# Refining an antibody Fv against an acyl carrier protein

The target is an acyl carrier protein from Coriobacteriia: MFESVKDILEHYTEYEVREDSSLMGDLRLSSFDLAAIVAEFEDRFSITVDDRDIVNLVTVQDVIDYLEKKTR

The starting antibody Fv has these variable domains: VH: EVQLVQSGAEVKKPGSSVKVSCKASGGKLGLQVFSWVRQAPGQGLEWMGGYVTVFQGTNYAQKFQGRVTITADESTSTAYMELSSLRSEDTAVYYCARILLLPPKTPRSSGGALDYWGQGTLVTVSS VL: DIQMTQSPSSLSASVGDRVTITCRASQSISSYLNWYQQKPGKAPKLLIYDASTLQSGVPSRFSGSGSGTDFTLTISSLQPEDFATYYCQQGLGFPLTFGQGTKLEIK

The two are predicted to dock like this:
């Protein structure tokens, strides 16, 4: 799961993607970047992301945990 | 399919403000990225700003910074654009449009295309 | 800001003609170039995004090409309903910017 998440995030950031990286802080993703990233995840993993869940996804690890839950 | 329906035409006096609404149907409003584009009579298209609803994120064109406020109400699936300190040169048709964010080919590319448009709202500023 | 320049400003053509409209960016925008059609009294309609990808429902007589700074919209066989003004727009970054438009009149 980490490698799949990293593959997408690397298109949006110049910074190293680590599991503990914060999306807006360490990776410096804008809200516009995050909207595009969510759309790519929905397409890649054939899931629907709940808008209320998005605001709680702060780190790469939070994204991984969420995607693993949604893809079971 | 997303449909965007805008509020009706308005006539305003110089120095006042206008707030145009854009109601979306279809798709998820919170993940959608909206923008406002205006077109003065006989003129081209001018991008004013964009908004990401779920993050309440904004990007305003420098020309409108300080005069434009873009917001949304998720409970009614409605986006808003407010333009203050109106002048006669603000007479235009105002469009809301959805930004289709394109995957970046280089880091930090964050623009897009405008794939669905509202019908437009004529705002006339005259004394 | 990235300036977009279209040519020609206007043109007349006959039904069945091949029409080309060009767009030039003030700096490289890779393939982040979009084309719109606008008919009088109507909102613009996206035709082509990412230089060459047709939007769903757009007739195949429309095509786009180019990368970097120079882009072309082609209508392979002009139809009466293609009377409109055409705009290019760079989608590389904010602020989004448009060309000044090309008015296509059908003889």

The site is a largely helical surface that mixes nonpolar and acidic residues. Target Phe32 lies against heavy-chain Val33, Val52 and Asn59 and light-chain Phe94. The heavy-chain loop CDR-H1 meets target Val38, Glu42, Asp51 and Ile54, while CDR-H2 covers Ser31, Leu34 and Ile54. CDR-H3 reaches target Ala35, Ala36 and the stretch from His11 to Glu14.

Numbering runs sequentially along each chain, without an antibody numbering scheme. However plausible they look, all structures and binding effects here are computed, not measured. The starting Fv is the current lead at the outset.

## Design 1

Heavy-chain Val54Leu + Leu101Lys + Pro107Tyr is predicted to impair binding. The original residues touch target Asp51 and Ile54, Ala35 and Ala36, and Glu14, respectively. The new complex cannot be modelled reliably, but placing a charged lysine against two alanines is a plausible cost.

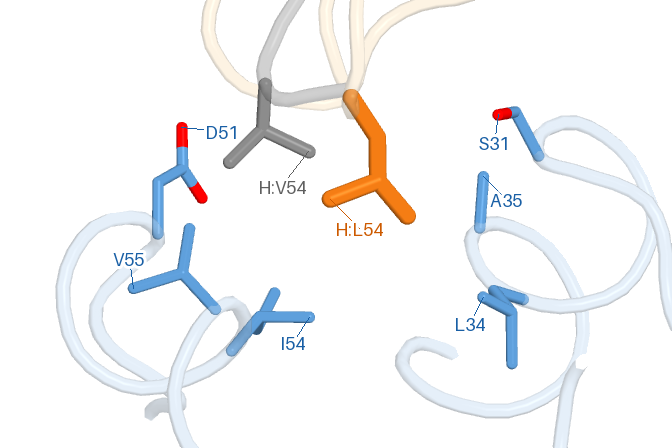
Heavy-chain Val54Leu near target Asp51 and Ile54, with the old side chain gray, the new one orange and target residues blue. Here and below, any dashes link polar atoms that lie close in one sampled model; only those that persist from model to model count as bonds in the text.

## Design 2

Heavy-chain Leu31Tyr + Gly57Asn is predicted to be strongly deleterious. In the current lead, Leu31 rests against target Val38 and Ile54, and Gly57 skims target Ser31 and Phe32. Either larger residue might crowd the interface, though no dependable structure emerges to show it.

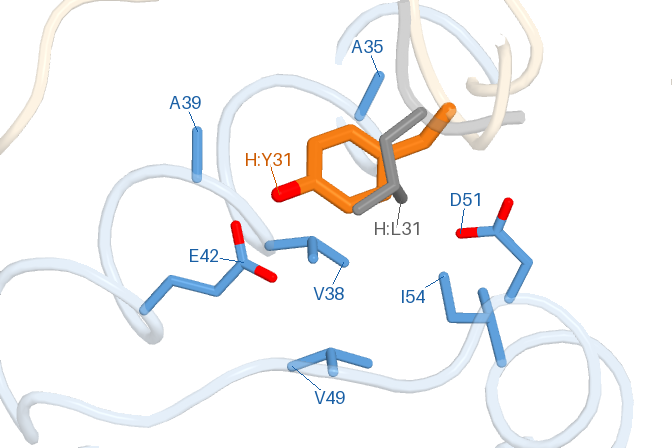
Heavy-chain Leu31Tyr, overlaid on the earlier pose, near target Val38, Glu42 and Ile54.

## Design 3

With heavy-chain Leu31Pro + Gly57Asn, binding is again predicted to be greatly impaired, and the binding geometry is uncertain. Proline shortens the side chain facing target Val38 and Ile54 and restricts the backbone. Gly57Asn is shared with design 2, however, and could account for both results.

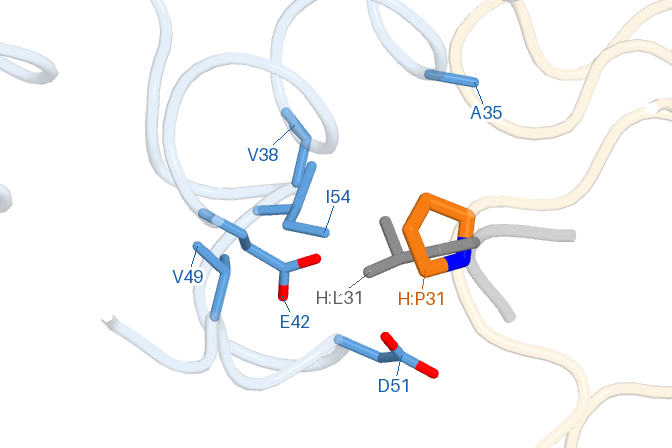
Heavy-chain Leu31Pro, overlaid on the earlier pose, near target Val38 and Ile54.

## Design 4

Heavy-chain Val33Arg + Val54Ser is predicted to impair binding severely. The valines supply nonpolar contact with target Phe32 and Ile54, respectively. No trustworthy placement results, but a long charged residue and a small polar one are probably poor substitutes on these surfaces.

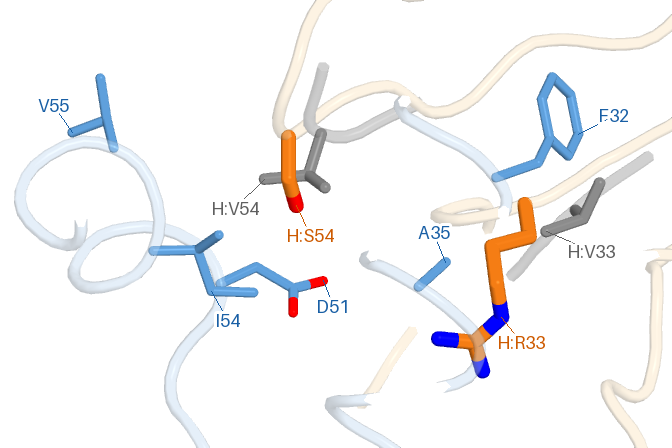
Heavy-chain Val54Ser and Val33Arg near target Phe32, Asp51 and Ile54.

## Design 5

Heavy-chain Lys28Arg + Phe55Tyr + Ile99Leu is predicted to improve binding and becomes the current lead. Lys28 forms a salt bridge with target Glu42, whereas arginine, with its broad guanidinium group, also engages Asp51. Tyr55 keeps the ring's contacts with target Ser31, Leu34 and Ile54 and adds Met24. Position 99 makes no lasting target contact with either residue. The first two changes are the likelier contributors, though neither is tested alone.

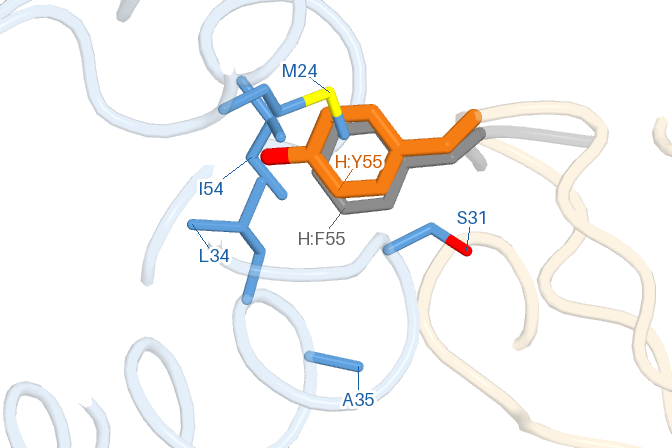
Heavy-chain Phe55Tyr among target Met24, Ser31, Leu34 and Ile54.

## Design 6

Heavy-chain Arg28Asn + Gly57Thr is predicted to be highly deleterious. Neutral asparagine cannot form arginine's salt bridges to target Glu42 and Asp51, and threonine adds bulk where glycine grazes target Ser31 and Phe32. The model is too uncertain to distinguish these costs.

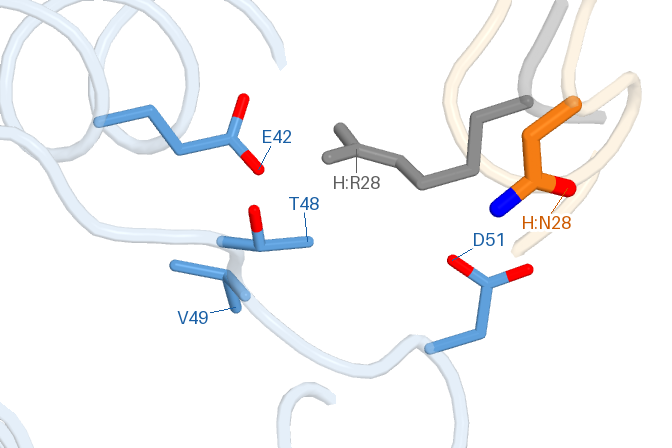
Heavy-chain Arg28Asn near target Glu42 and Asp51.

## Design 7

Heavy-chain Arg28Tyr + Val52Ile is predicted to impair binding sharply. The charge facing target Glu42 and Asp51 is removed again, and the residue against target Phe32 grows. Either could matter, and no reliable arrangement of the complex is found.

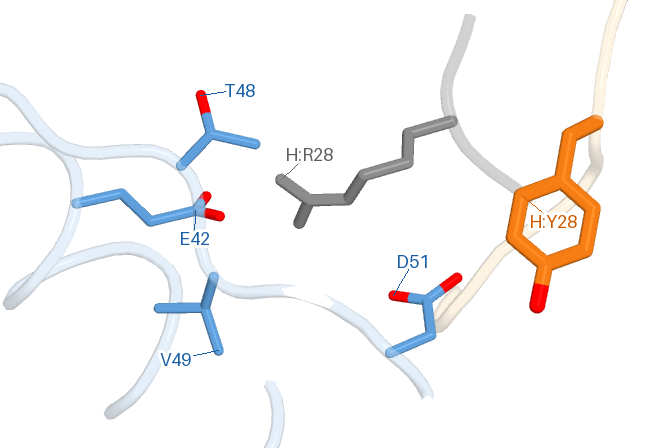
Heavy-chain Arg28Tyr, overlaid on the earlier pose, near target Glu42 and Asp51.

## Design 8

Heavy-chain Arg28Gln + Leu31Ile + Leu101Ile is predicted to be deleterious. Gln28 has no persistent target contact. Ile31 retains target Val38 and Ile54 and adds Ala35, while Ile101 keeps target Ala36 and exchanges Ala35 for Phe32. Heavy-chain Tyr55 gains a hydrogen bond to the backbone of target Ile54 and a contact with Val55. These gains apparently fail to offset the lost salt bridges.

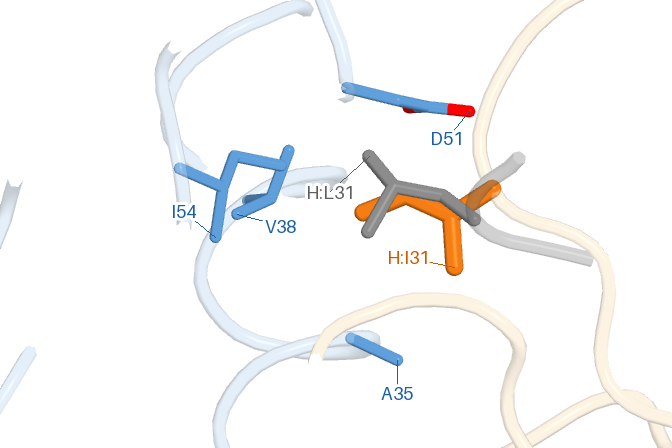
Heavy-chain Leu31Ile near target Ala35, Val38 and Ile54.

## Design 9

Heavy-chain Leu101Tyr + Ser110Tyr is predicted to impair binding. Tyr101 stays against target Ala35 and Ala36 and hydrogen-bonds to the Phe32 backbone. Where serine made only glancing contact, Tyr110 meets target Tyr12, Asp33 and Ala36 and hydrogen-bonds to Asp33. Heavy-chain Arg108 gains a backbone hydrogen bond with target His11, while heavy-chain Pro103 leaves target Glu40. These mostly richer contacts do not explain the result.

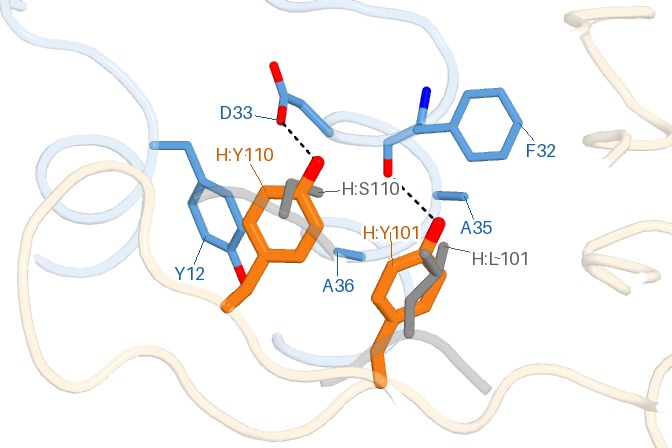
Heavy-chain Leu101Tyr and Ser110Tyr near target Tyr12, Phe32, Asp33 and Ala36.

## Design 10

The pair of heavy-chain changes Leu31Met + Thr58Ile is predicted to be deleterious. Met31 keeps target Val38 but trades Ile54 for Ala35, perhaps a poorer nonpolar fit. Position 58 only brushes target Phe32, before and after.

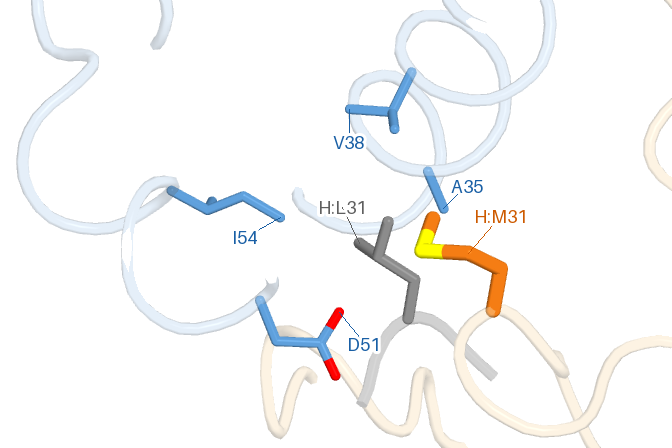
Heavy-chain Leu31Met near target Ala35, Val38 and Ile54.

## Design 11

Heavy-chain Leu31Arg + Ser110Ile is predicted to be beneficial, and the current lead takes on both changes. Arg31 preserves leucine's contacts with target Val38 and Ile54 and adds salt bridges to Glu42 and Asp51. Its hydrocarbon stem and charged tip suit a nonpolar patch bordered by acids. Ile110 settles against target Phe32, which serine scarcely reached, so both changes may contribute.

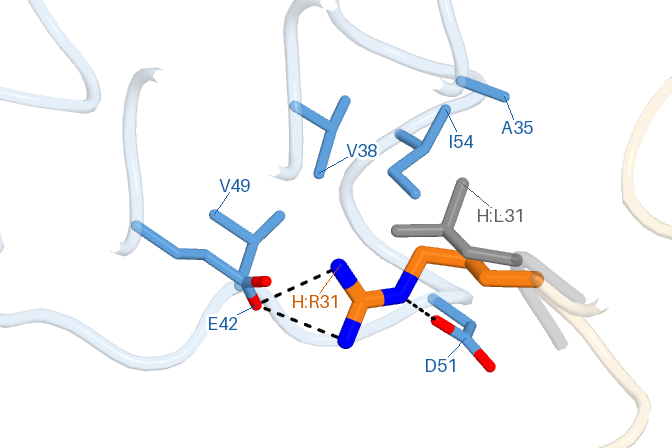
Heavy-chain Leu31Arg among target Val38, Glu42, Asp51 and Ile54.

## Design 12

Heavy-chain Leu29Phe + Lys105Glu is predicted to improve binding and is carried forward. Position 29 has no stable target contact in either form, and position 105 stays at the fringe of target His11. Elsewhere, heavy-chain Leu101 gains target Phe32, and heavy-chain Pro107 gains target His11 and Tyr12. Heavy-chain Arg31 and Pro104 lose target Val38 and His11, respectively. The benefit may be indirect, arising from loop shape.

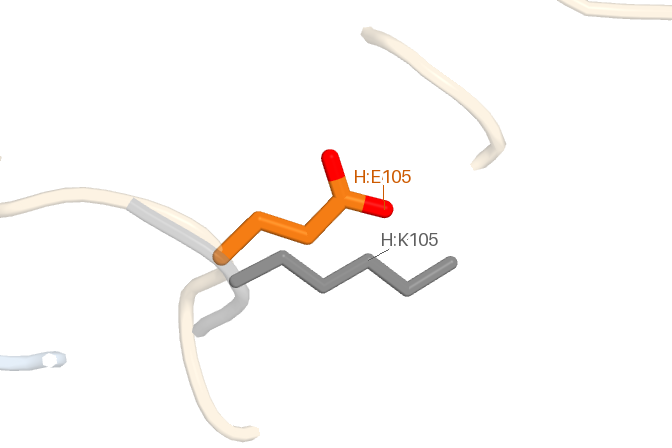
Heavy-chain Lys105Glu, with no target residue close enough to be drawn.

## Design 13

Heavy-chain Gly30Ser + Val54Leu + Leu101Ile is predicted to be beneficial and becomes the current lead. Ser30 hydrogen-bonds to target Asp51, which glycine only skimmed. The longer Leu54 adds target Val38 to Asp51 and Ile54, while Ile101 keeps target Phe32 and Ala36 but releases Ala35. Heavy-chain Tyr55 trades target Met24 for Ala35, and heavy-chain Arg31 loses its packing against target Asp51 and Ile54 but keeps its salt bridges.

Val54Leu and Leu101Ile appeared in designs 1 and 8, respectively, so a change in an unfavorable combination need not be harmful itself.

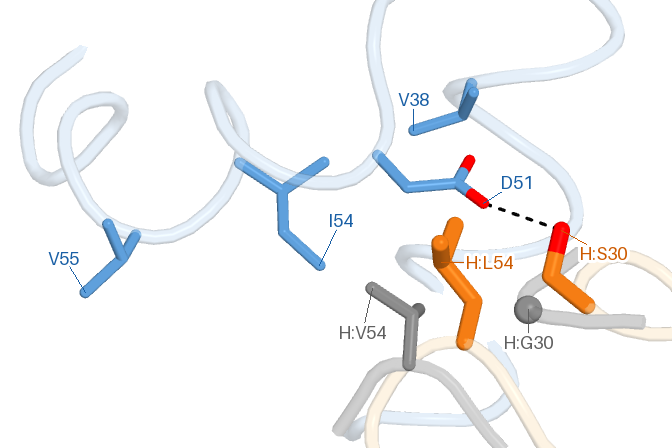
Heavy-chain Val54Leu and Gly30Ser near target Val38, Asp51 and Ile54.

## Design 14

Heavy-chain Val52Tyr + Ile110His is predicted to impair binding greatly. Val52 lies against target Ser31 and Phe32, and Ile110 against target Tyr12, Phe32 and Asp33. The new contacts cannot be assigned with confidence, but rings may fit around Phe32 less well than these aliphatic residues.

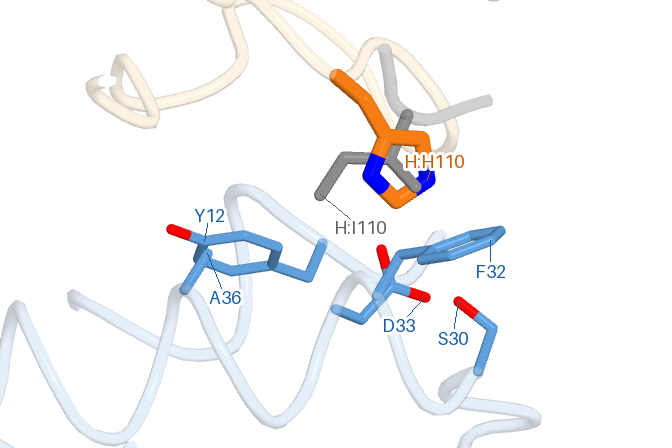
Heavy-chain Ile110His near target Tyr12, Phe32 and Asp33.

## Design 15

Heavy-chain Tyr55Trp + Ile101Lys + Pro103Leu is predicted to be strongly deleterious and yields no credible complex. Tryptophan may overfill the space by target Ser31, Leu34, Ala35 and Ile54, and losing the proline by target Glu40 may loosen CDR-H3. As in design 1, lysine brings charge to a nonpolar patch, here target Phe32 and Ala36.

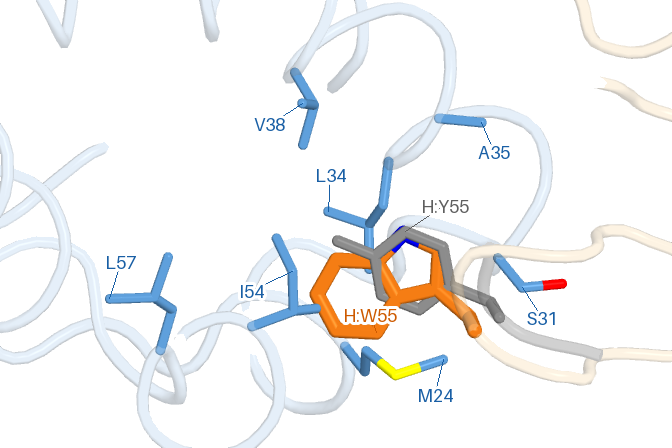
Heavy-chain Tyr55Trp near target Ser31, Leu34, Ala35 and Ile54.

## Design 16

Heavy-chain Pro104Lys + Ile110Asp is predicted to impair binding. Lys104 gives up proline's contact with target Tyr12 and merely grazes His11. Asp110 keeps target Phe32 and hydrogen-bonds to target Ser30, but it loses Tyr12 and sits close to the like-charged Asp33. Heavy-chain Pro103 also leaves target Glu40. Repulsion and lost packing probably outweigh the new bond.

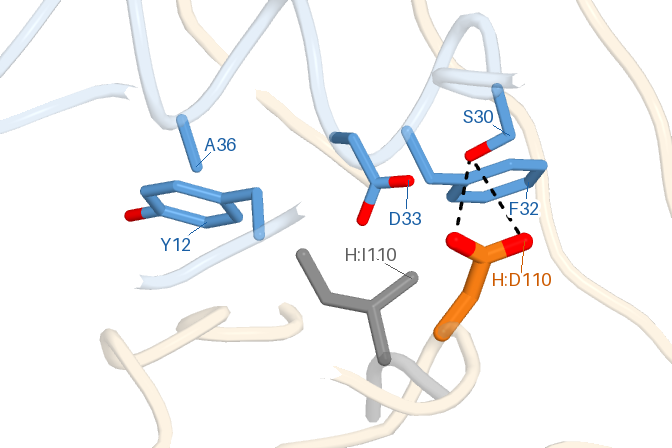
Heavy-chain Ile110Asp near target Tyr12, Ser30, Phe32 and Asp33.

## Design 17

Heavy-chain Arg28Ile + light-chain Phe94Tyr is predicted to be highly deleterious. Ile28 forfeits the salt bridge to target Asp51 and finds no regular partner, while light-chain Tyr94 still meets target Phe32. Heavy-chain Leu99 gains target Phe32, but heavy-chain Tyr55, Ile101 and Pro107 lose target Ala35, Phe32 and Tyr12, respectively. The missing charge is a likely cause, in line with the other replacements of Arg28.

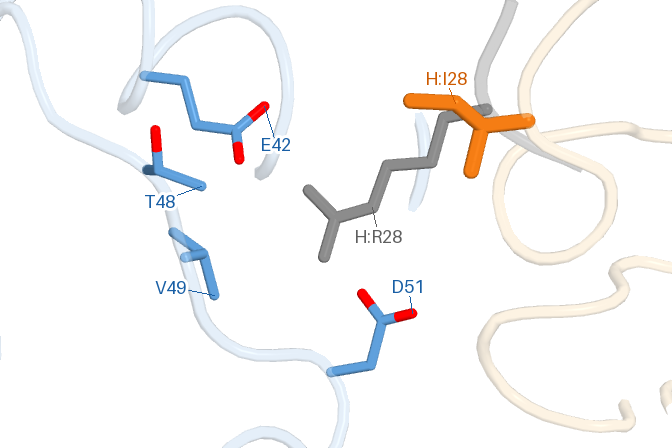
Heavy-chain Arg28Ile near target Glu42 and Asp51.

## Design 18

Heavy-chain Gly50Glu + Gly57Tyr + Pro103Asn is predicted to impair binding severely. Both glycines lie at the edge of target Phe32, where side chains may not fit, and Pro103 touches target Glu40. The complex is too poorly defined to single out a cause.

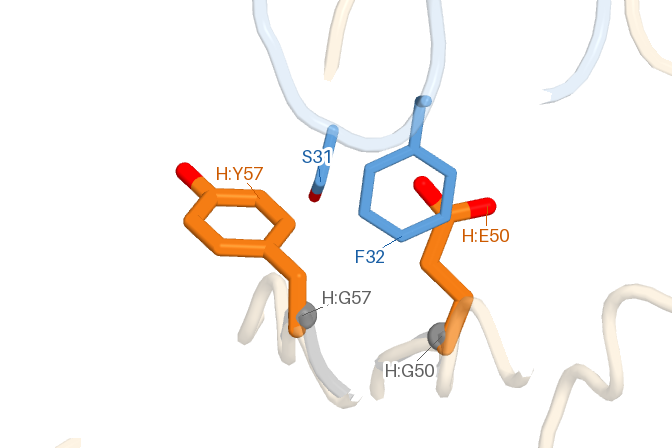
Heavy-chain Gly57Tyr and Gly50Glu, overlaid on the earlier pose, near target Ser31 and Phe32.

## The final design

Design 13 is the best overall, combining the changes from designs 5, 11, 12 and 13. It is predicted to bind far better than the starting Fv, and its interface is modelled with confidence.

Its sequences are: VH: EVQLVQSGAEVKKPGSSVKVSCKASGGRFSRQVFSWVRQAPGQGLEWMGGYVTLYQGTNYAQKFQGRVTITADESTSTAYMELSSLRSEDTAVYYCARLLILPPETPRSIGGALDYWGQGTLVTVSS VL: DIQMTQSPSSLSASVGDRVTITCRASQSISSYLNWYQQKPGKAPKLLIYDASTLQSGVPSRFSGSGSGTDFTLTISSLQPEDFATYYCQQGLGFPLTFGQGTKLEIK

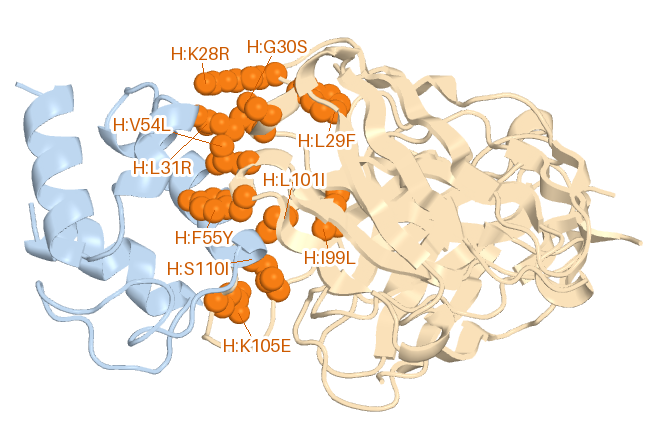
The final complex, with the target pale blue, the binder pale orange and side chains that differ from the start as orange spheres.

## What the predictions favor at this site

Opposite target Glu42 and Asp51, the predictions favor positive charge and hydrogen-bond donors. In the final design, heavy-chain Arg28 pairs with target Asp51, and heavy-chain Ser30 hydrogen-bonds to it. Heavy-chain Arg31 bridges both acids and hydrogen-bonds to the backbone of target Val49.

Around target Phe32, they favor modestly sized, mostly nonpolar residues: heavy-chain Val33, Val52, Ile101 and Ile110, alongside heavy-chain Asn59 and light-chain Phe94. The surface from target Ser31 to Val38, together with Ile54, suits leucine at heavy-chain position 54 and tyrosine at 55. Heavy-chain prolines 103, 104 and 107 provide contact with target Glu40 and the stretch from His11 to Glu14.

Because changes were always made in groups, the cautions are inferences. In the heavy chain, the predictions argue against a neutral residue at 28, a positive charge at 33 or 101, an acid at 110 beside target Asp33, larger residues at 52, and replacing Gly57.